A minibinder for a Streptomyces composite domain protein

The surface this binder covered was mostly loop, rich in proline and other nonpolar residues, with a few strand residues and part of a helix alongside. It belonged to an aminodeoxyfutalosine deaminase/imidazolonepropionase-like composite domain-containing protein from Streptomyces, and the binder was an 80-residue helical minibinder. All structures and binding outcomes described here were computed, not measured.

Target sequence: MPTLHAADGSPETAVLVDGARIAAVGPYEELAERYEDARLRRWPGILLPGLLNPYAPELLERTYHPDPREADTYGTEPITGERAAEILRSHPARLGASARRGVQRMLAHGTVAVAGELRSRAAQDAVRRAGLAIGQRPPNLPGPPSLSPTPLILLPRPTPGAPARFAVFDVPDTATLVRRGASTCVATVLDGRLAYRAR

Starting binder sequence: HELTEEEVEELSKKNFKALKELKKLLKDFYKEGKVTKKQFDKFLLHIEDLRALLKNGALPPEVILANIIYVKHEVERAAA

Backbone model:
Amino acid sequence: MPTLHAADGSPETAVLVDGARIAAVGPYEELAERYEDARLRRWPGILLPGLLNPYAPELLERTYHPDPREADTYGTEPITGERAAEILRSHPARLGASARRGVQRMLAHGTVAVAGELRSRAAQDAVRRAGLAIGQRPPNLPGPPSLSPTPLILLPRPTPGAPARFAVFDVPDTATLVRRGASTCVATVLDGRLAYRAR
Amino acid sequence: HELTEEEVEELSKKNFKALKELKKLLKDFYKEGKVTKKQFDKFLLHIEDLRALLKNGALPPEVILANIIYVKHEVERAAA
């Protein structure tokens, strides 16, 4: 059953998803009328193509993402630096689960593709199984590793026939997205699947 | 740190020129057989998206510049 995604702040760019692919893109009212049987998903904010995060090694192999059940020991926030290295050195079997939690955090920031050279099979598998595209890191990219990188890197717009990959950010416009960052994401779609939903 | 209006205008002009040059580079690579039709179509779409965002003022020119650098890198990698 096709699903029509529409963000209230970008009504001219609704996306009809059928299976793993985009079936149509256009104004919400036209698509809703034309595809009356589609499941409707309405979102606040704006719908964008989704983001590239170029820091896959830093965020997935050099960051320890704690299990929520370990919060009394490690807290809930990602652990970086020497402390992360000690945890992963002492408990190498945890890398896979940690990387999968890192991927979930990336999805919660509208990431649909990552870049950087991953050395660990566990991290490579976490990325592949989530359906994230993997690429090479752009040269001269400024800034520290972040779940909300600055500057933002956008992928091509959704088009009919392409894999259904996009994200929705609860901001009124792209200028606000740049200022407030990718943590404003409320939905991420990979290959037609709702990979992240804020609610 | 913040760009003046003149610096924004100058960077925007540079970005339009860079997108035009990148599109030409992509077309040359396609004519030379260095990229497939599928790659050409994908990159052309991406370049046109960035041009539209720049034209509409939807993203700051420094963000557009970063995206141009990314796409150029991917185009050159595909042709290598």

Each design was made from the best one so far, called the parent. Mutations always refer to the binder.

The first design, A58G, changed a loop residue whose backbone hydrogen-bonded to target T174. The variant was predicted to bind about as well as the parent and was set aside. Glycine kept the bond, which needed no side chain.

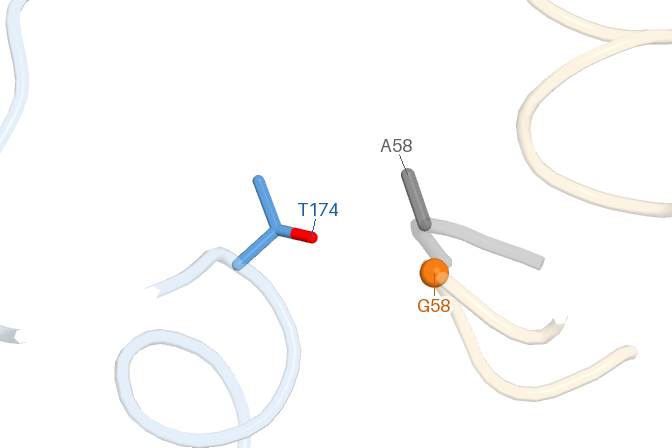
A58G beside target T174, with old side chains in gray, new ones in orange and target residues in blue. Only one of the repeated predictions is pictured each time, with dashes for its possible hydrogen bonds; the text goes by what most predictions agree on, which may be fewer bonds.

K42Y replaced a helix 2 lysine that had no consistent contact with the target. The predicted binding outlook was positive, and this design became the parent. The tyrosine rested against target P156, and binder H73 gained contact with target Q136. Aromatic rings pair well with proline, which probably explains the gain.

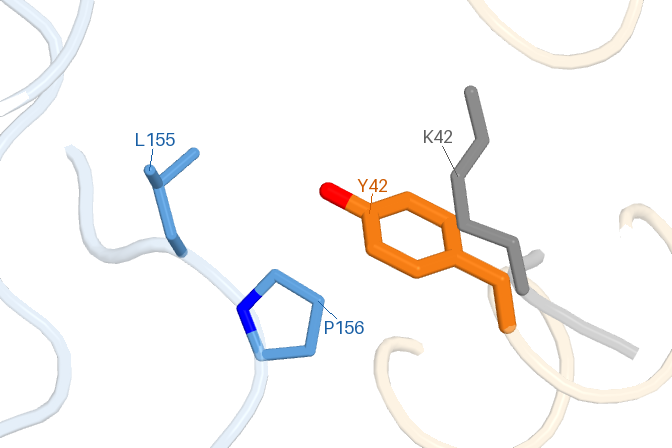
K42Y with target L155 and P156.

L59I/V63K/N67A altered the loop and helix 3. L59 had grazed target L154, T174 and V178, and V63 had touched target P151. N67 had hydrogen-bonded to the target backbone at L152 and L154 while lying against I153. In terms of predicted binding, this was a large step backward. No reliable bound arrangement emerged. Lost hydrogen bonds or a charge on a nonpolar patch could each have been responsible.

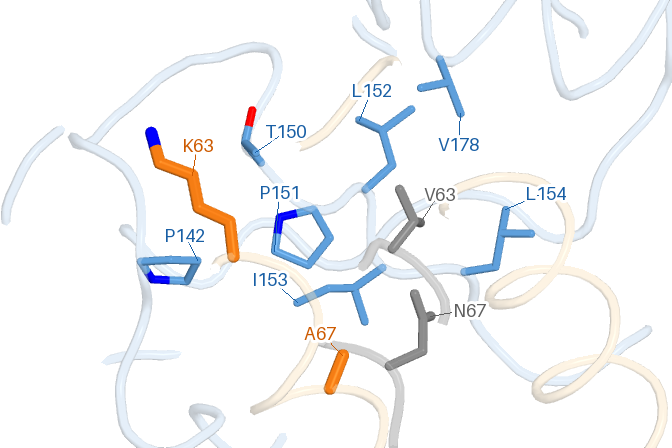
N67A and V63K with target residues including P151, L152, I153 and L154.

A66F/N67I/E74G changed the same asparagine, along with A66, which sat against target P151, and E74, which brushed target Q136. The computed effect on binding was strongly unfavorable, and the binder could not be placed with confidence. Isoleucine lacks asparagine's hydrogen-bonding amide, and phenylalanine may have crowded the proline, but these effects were not separated.

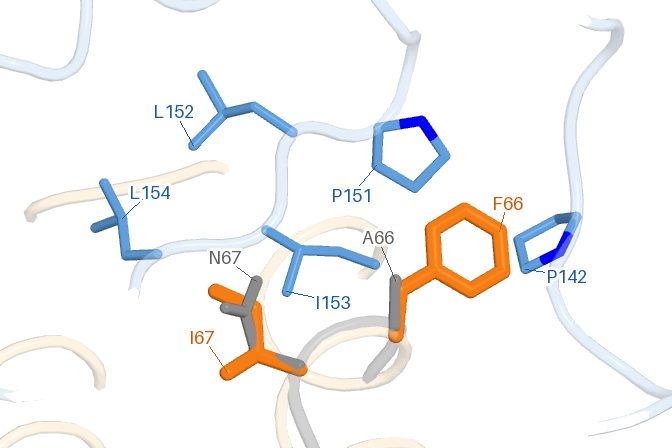
A66F and N67I, laid onto the earlier design's pose, with target P142 and P151 through L154.

N67Q alone lengthened the side chain that bonded to target L152 and L154 by one carbon. This variant was predicted to be a far weaker binder than the parent, again with no dependable placement. Since glutamine keeps the amide, the target backbone seemed to require asparagine's exact reach as well as its chemistry.

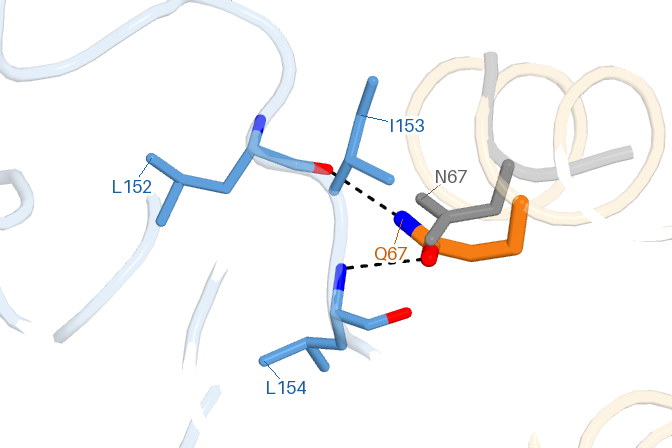
N67Q with target L152, I153 and L154.

H73Q replaced a helix 3 histidine that hydrogen-bonded to target Q136 and lay against it and P138. The modelled binding outlook was neutral, so the parent stayed. Glutamine touched target Q136 and bonded to the backbone of R137. Binder I69 also met target P139, and binder E74 bonded to the backbone of target Q136. The new contacts apparently just offset the old.

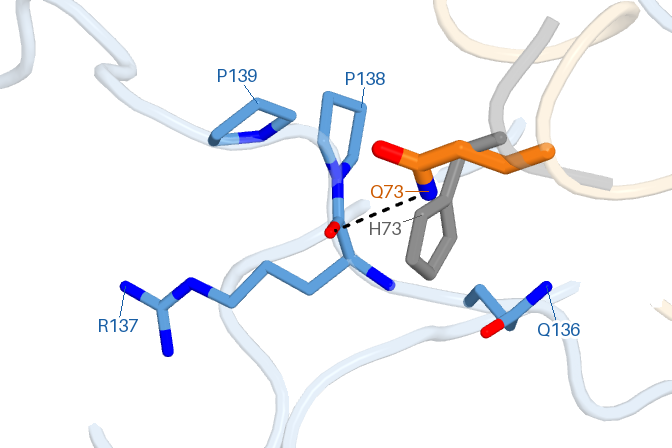
H73Q with target Q136 through P139.

L53Y changed a helix 2 leucine that only skimmed target L154. In terms of predicted binding, it improved on the parent and was carried forward with K42Y. Tyrosine settled against that target leucine, suggesting that its longer side chain closed a gap over nonpolar surface.

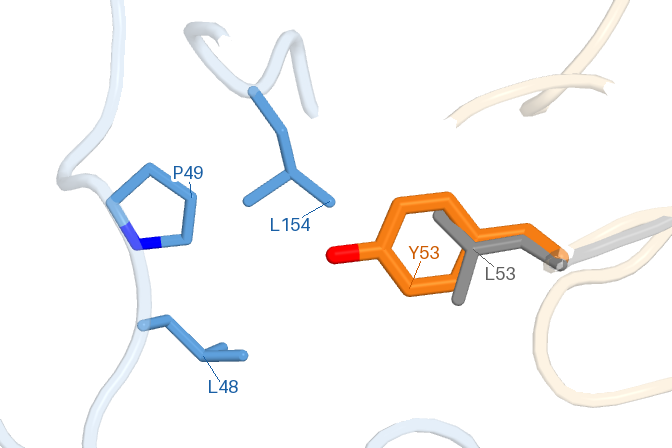
L53Y with target L48, P49 and L154.

L45D/H46W/N67L combined another replacement of the backbone-binding asparagine with changes in helix 2. L45 had leaned on target P156 and R157, while H46 had bonded to the backbone of target L154 and touched L155 and P156. The predicted effect on binding was severely unfavorable, leaving no trustworthy complex to inspect. Losing N67 may have been enough, judging from N67Q, though the other mutations could have contributed.

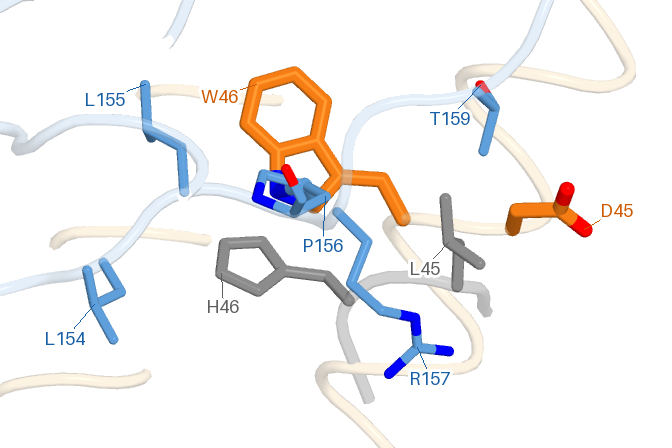
H46W and L45D with target L154 through R157 and T159.

In L45K/E48F/Y53F, the old leucine had contacted target P156 and R157, the glutamate had brushed R157, and the tyrosine had covered target L154. The variant was expected to bind far more weakly than the parent. K45 touched target T159 but brought a positive charge close to R157, and neither phenylalanine held a lasting contact. Repulsion and lost packing were both plausible causes.

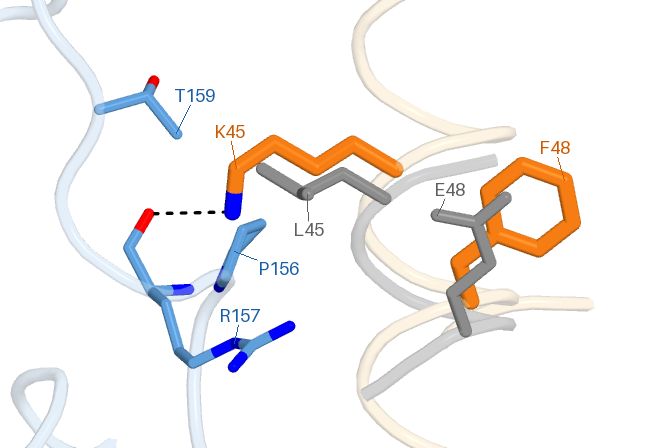
L45K and E48F with target P156, R157 and T159.

R77Q shortened a residue near the end of helix 3 that lay against target Q136. Its predicted binding outlook was neutral, and it was not kept. Glutamine hardly reached the target, so the arginine's contact was probably worth little.

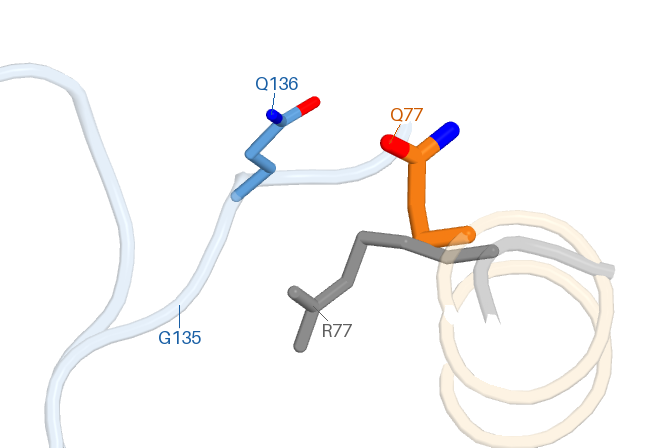
R77Q with target G135 and Q136.

L45M/H73Y/R77Y changed the leucine against target P156 and R157, the histidine against target Q136 and P138, and the arginine against Q136. For computed binding, it was neither a gain nor a loss, and the parent stood. All the new side chains kept those contacts, with M45 adding target T159 and Y73 adding target R137 and P139. Binder E74 also touched target Q136 and bonded to its backbone. The contacts alone did not explain why no gain followed.

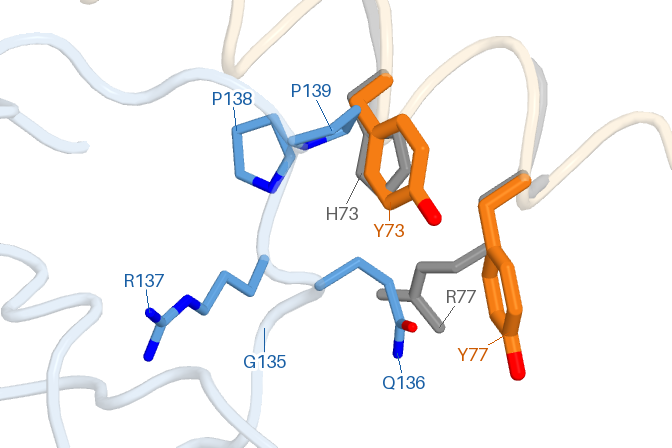
H73Y and R77Y with target G135 through P139.

H46F/D49P/E62Y replaced the histidine bonded to the backbone of target L154, an aspartate that held target R157 by a salt bridge and a hydrogen bond to its backbone, and a glutamate that grazed target P151. The modelled effect on binding was highly unfavorable. F46 and P49 still touched the target but lost those polar interactions, and binder L45 lost contact with target R157, although Y62 reached target T150 and P151. Proline may also have distorted helix 2, but no single mutation could be blamed.

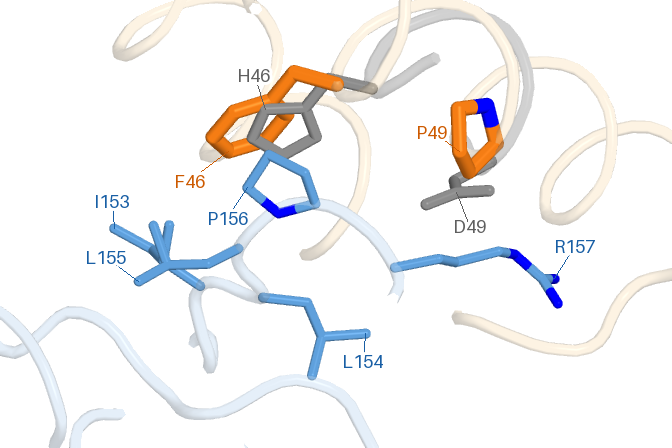
H46F and D49P with target I153 through R157.

V8A/F43H/L65A changed one residue in each helix, none in regular contact with the target. This variant was predicted to be a stronger binder than the parent and took its place. The new residues made no sustained contact either, so the interface did not explain the gain. A subtle change in how the helices fit together was one possibility.

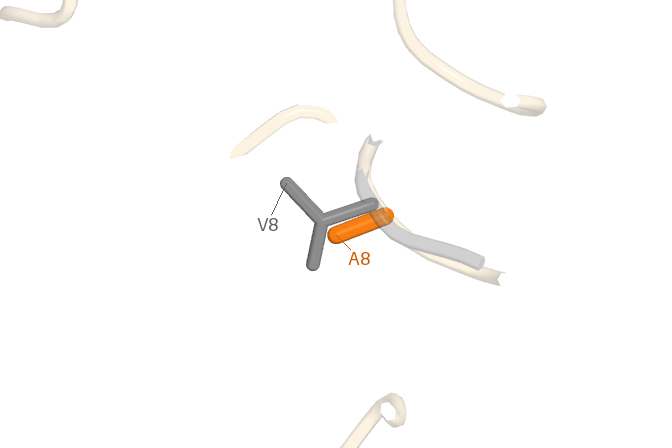
V8A, with no target residue close enough to be drawn.

Y70L replaced a helix 3 ring nestled against target L52, P138 and I153. The computed binding outlook was neutral, and the parent kept its tyrosine. Leucine lost target L52 but held the others, while binder R77 gained a hydrogen bond to target Q136. A smaller hydrophobic side chain appeared sufficient here.

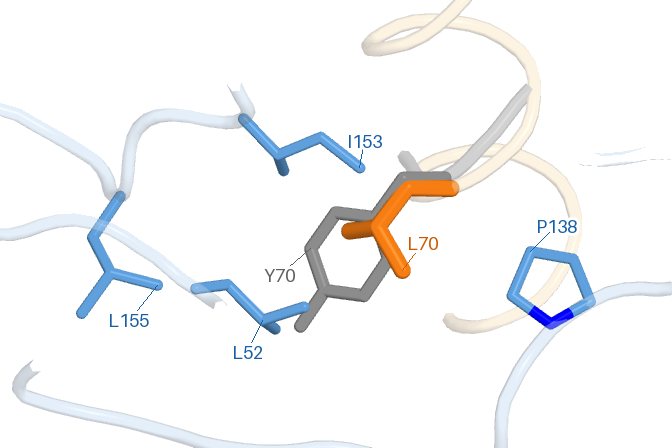
Y70L with target L52, P138, I153 and L155.

H46W/P60W/V63Q changed the histidine bonded to target L154, a loop proline resting on target V178, and a valine against target P151 and V178. In terms of predicted binding, it was a step backward. Yet those contacts all survived, Q63 bonded to the backbone of target L152, and binder Y70 reached target A115 and bonded to the backbone of Q136. The contacts did not account for the loss, though bulky tryptophans or a polar group on a nonpolar patch may have carried a cost.

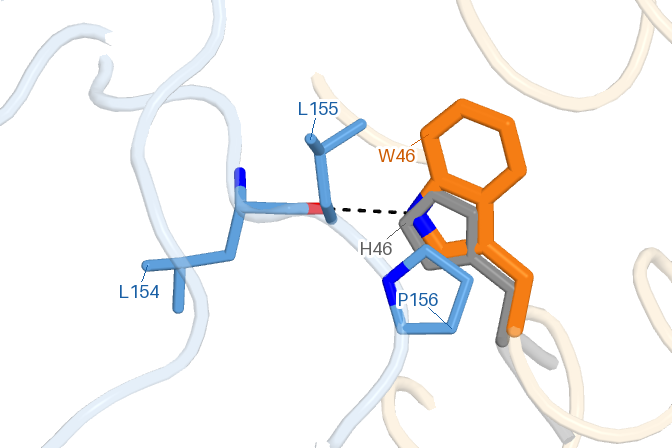
H46W with target L154, L155 and P156.

The best design overall carried V8A/K42Y/F43H/L53Y/L65A. It was predicted to bind far better than the start, with a confidently modelled interface.

Final binder sequence: HELTEEEAEELSKKNFKALKELKKLLKDFYKEGKVTKKQFDYHLLHIEDLRAYLKNGALPPEVIAANIIYVKHEVERAAA

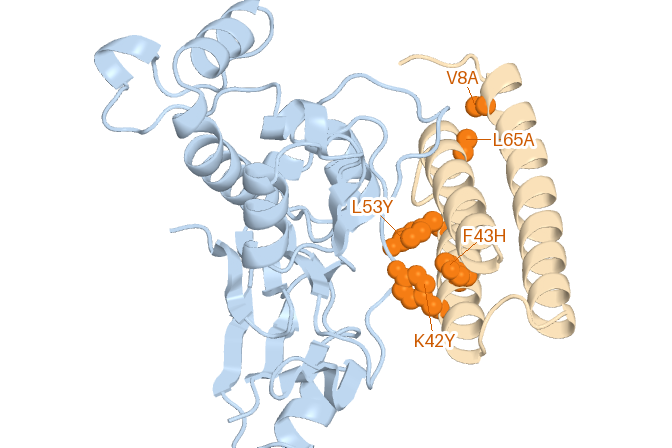
The whole final complex, with the target in pale blue, the binder in pale orange and side chains that differ from the start as orange spheres.

The predictions favored a binder that hydrogen-bonded to the target's exposed loop backbone and covered the nonpolar side chains around it. Binder N67 was the clearest requirement, since even glutamine could not replace it against target L152 and L154. Binder H46 and D49 extended the bonding to target L154 and R157, with the aspartate also pairing with the arginine's charge, though neither was changed alone.

Around that center, the predictions favored tyrosines at binder positions 42 and 53, against target P156 and L154, and were consistent with hydrophobic side chains at 45, 63, 66 and 70. Positions 58, 73 and 77 tolerated the substitutions tried, and A8, H43 and A65 helped as a group without steady target contact. The main thing to avoid was replacing N67. On the less direct evidence of combined mutations, the predictions also argued against charge at 45 or 63, proline at 49, and bulkier aromatic rings at 46.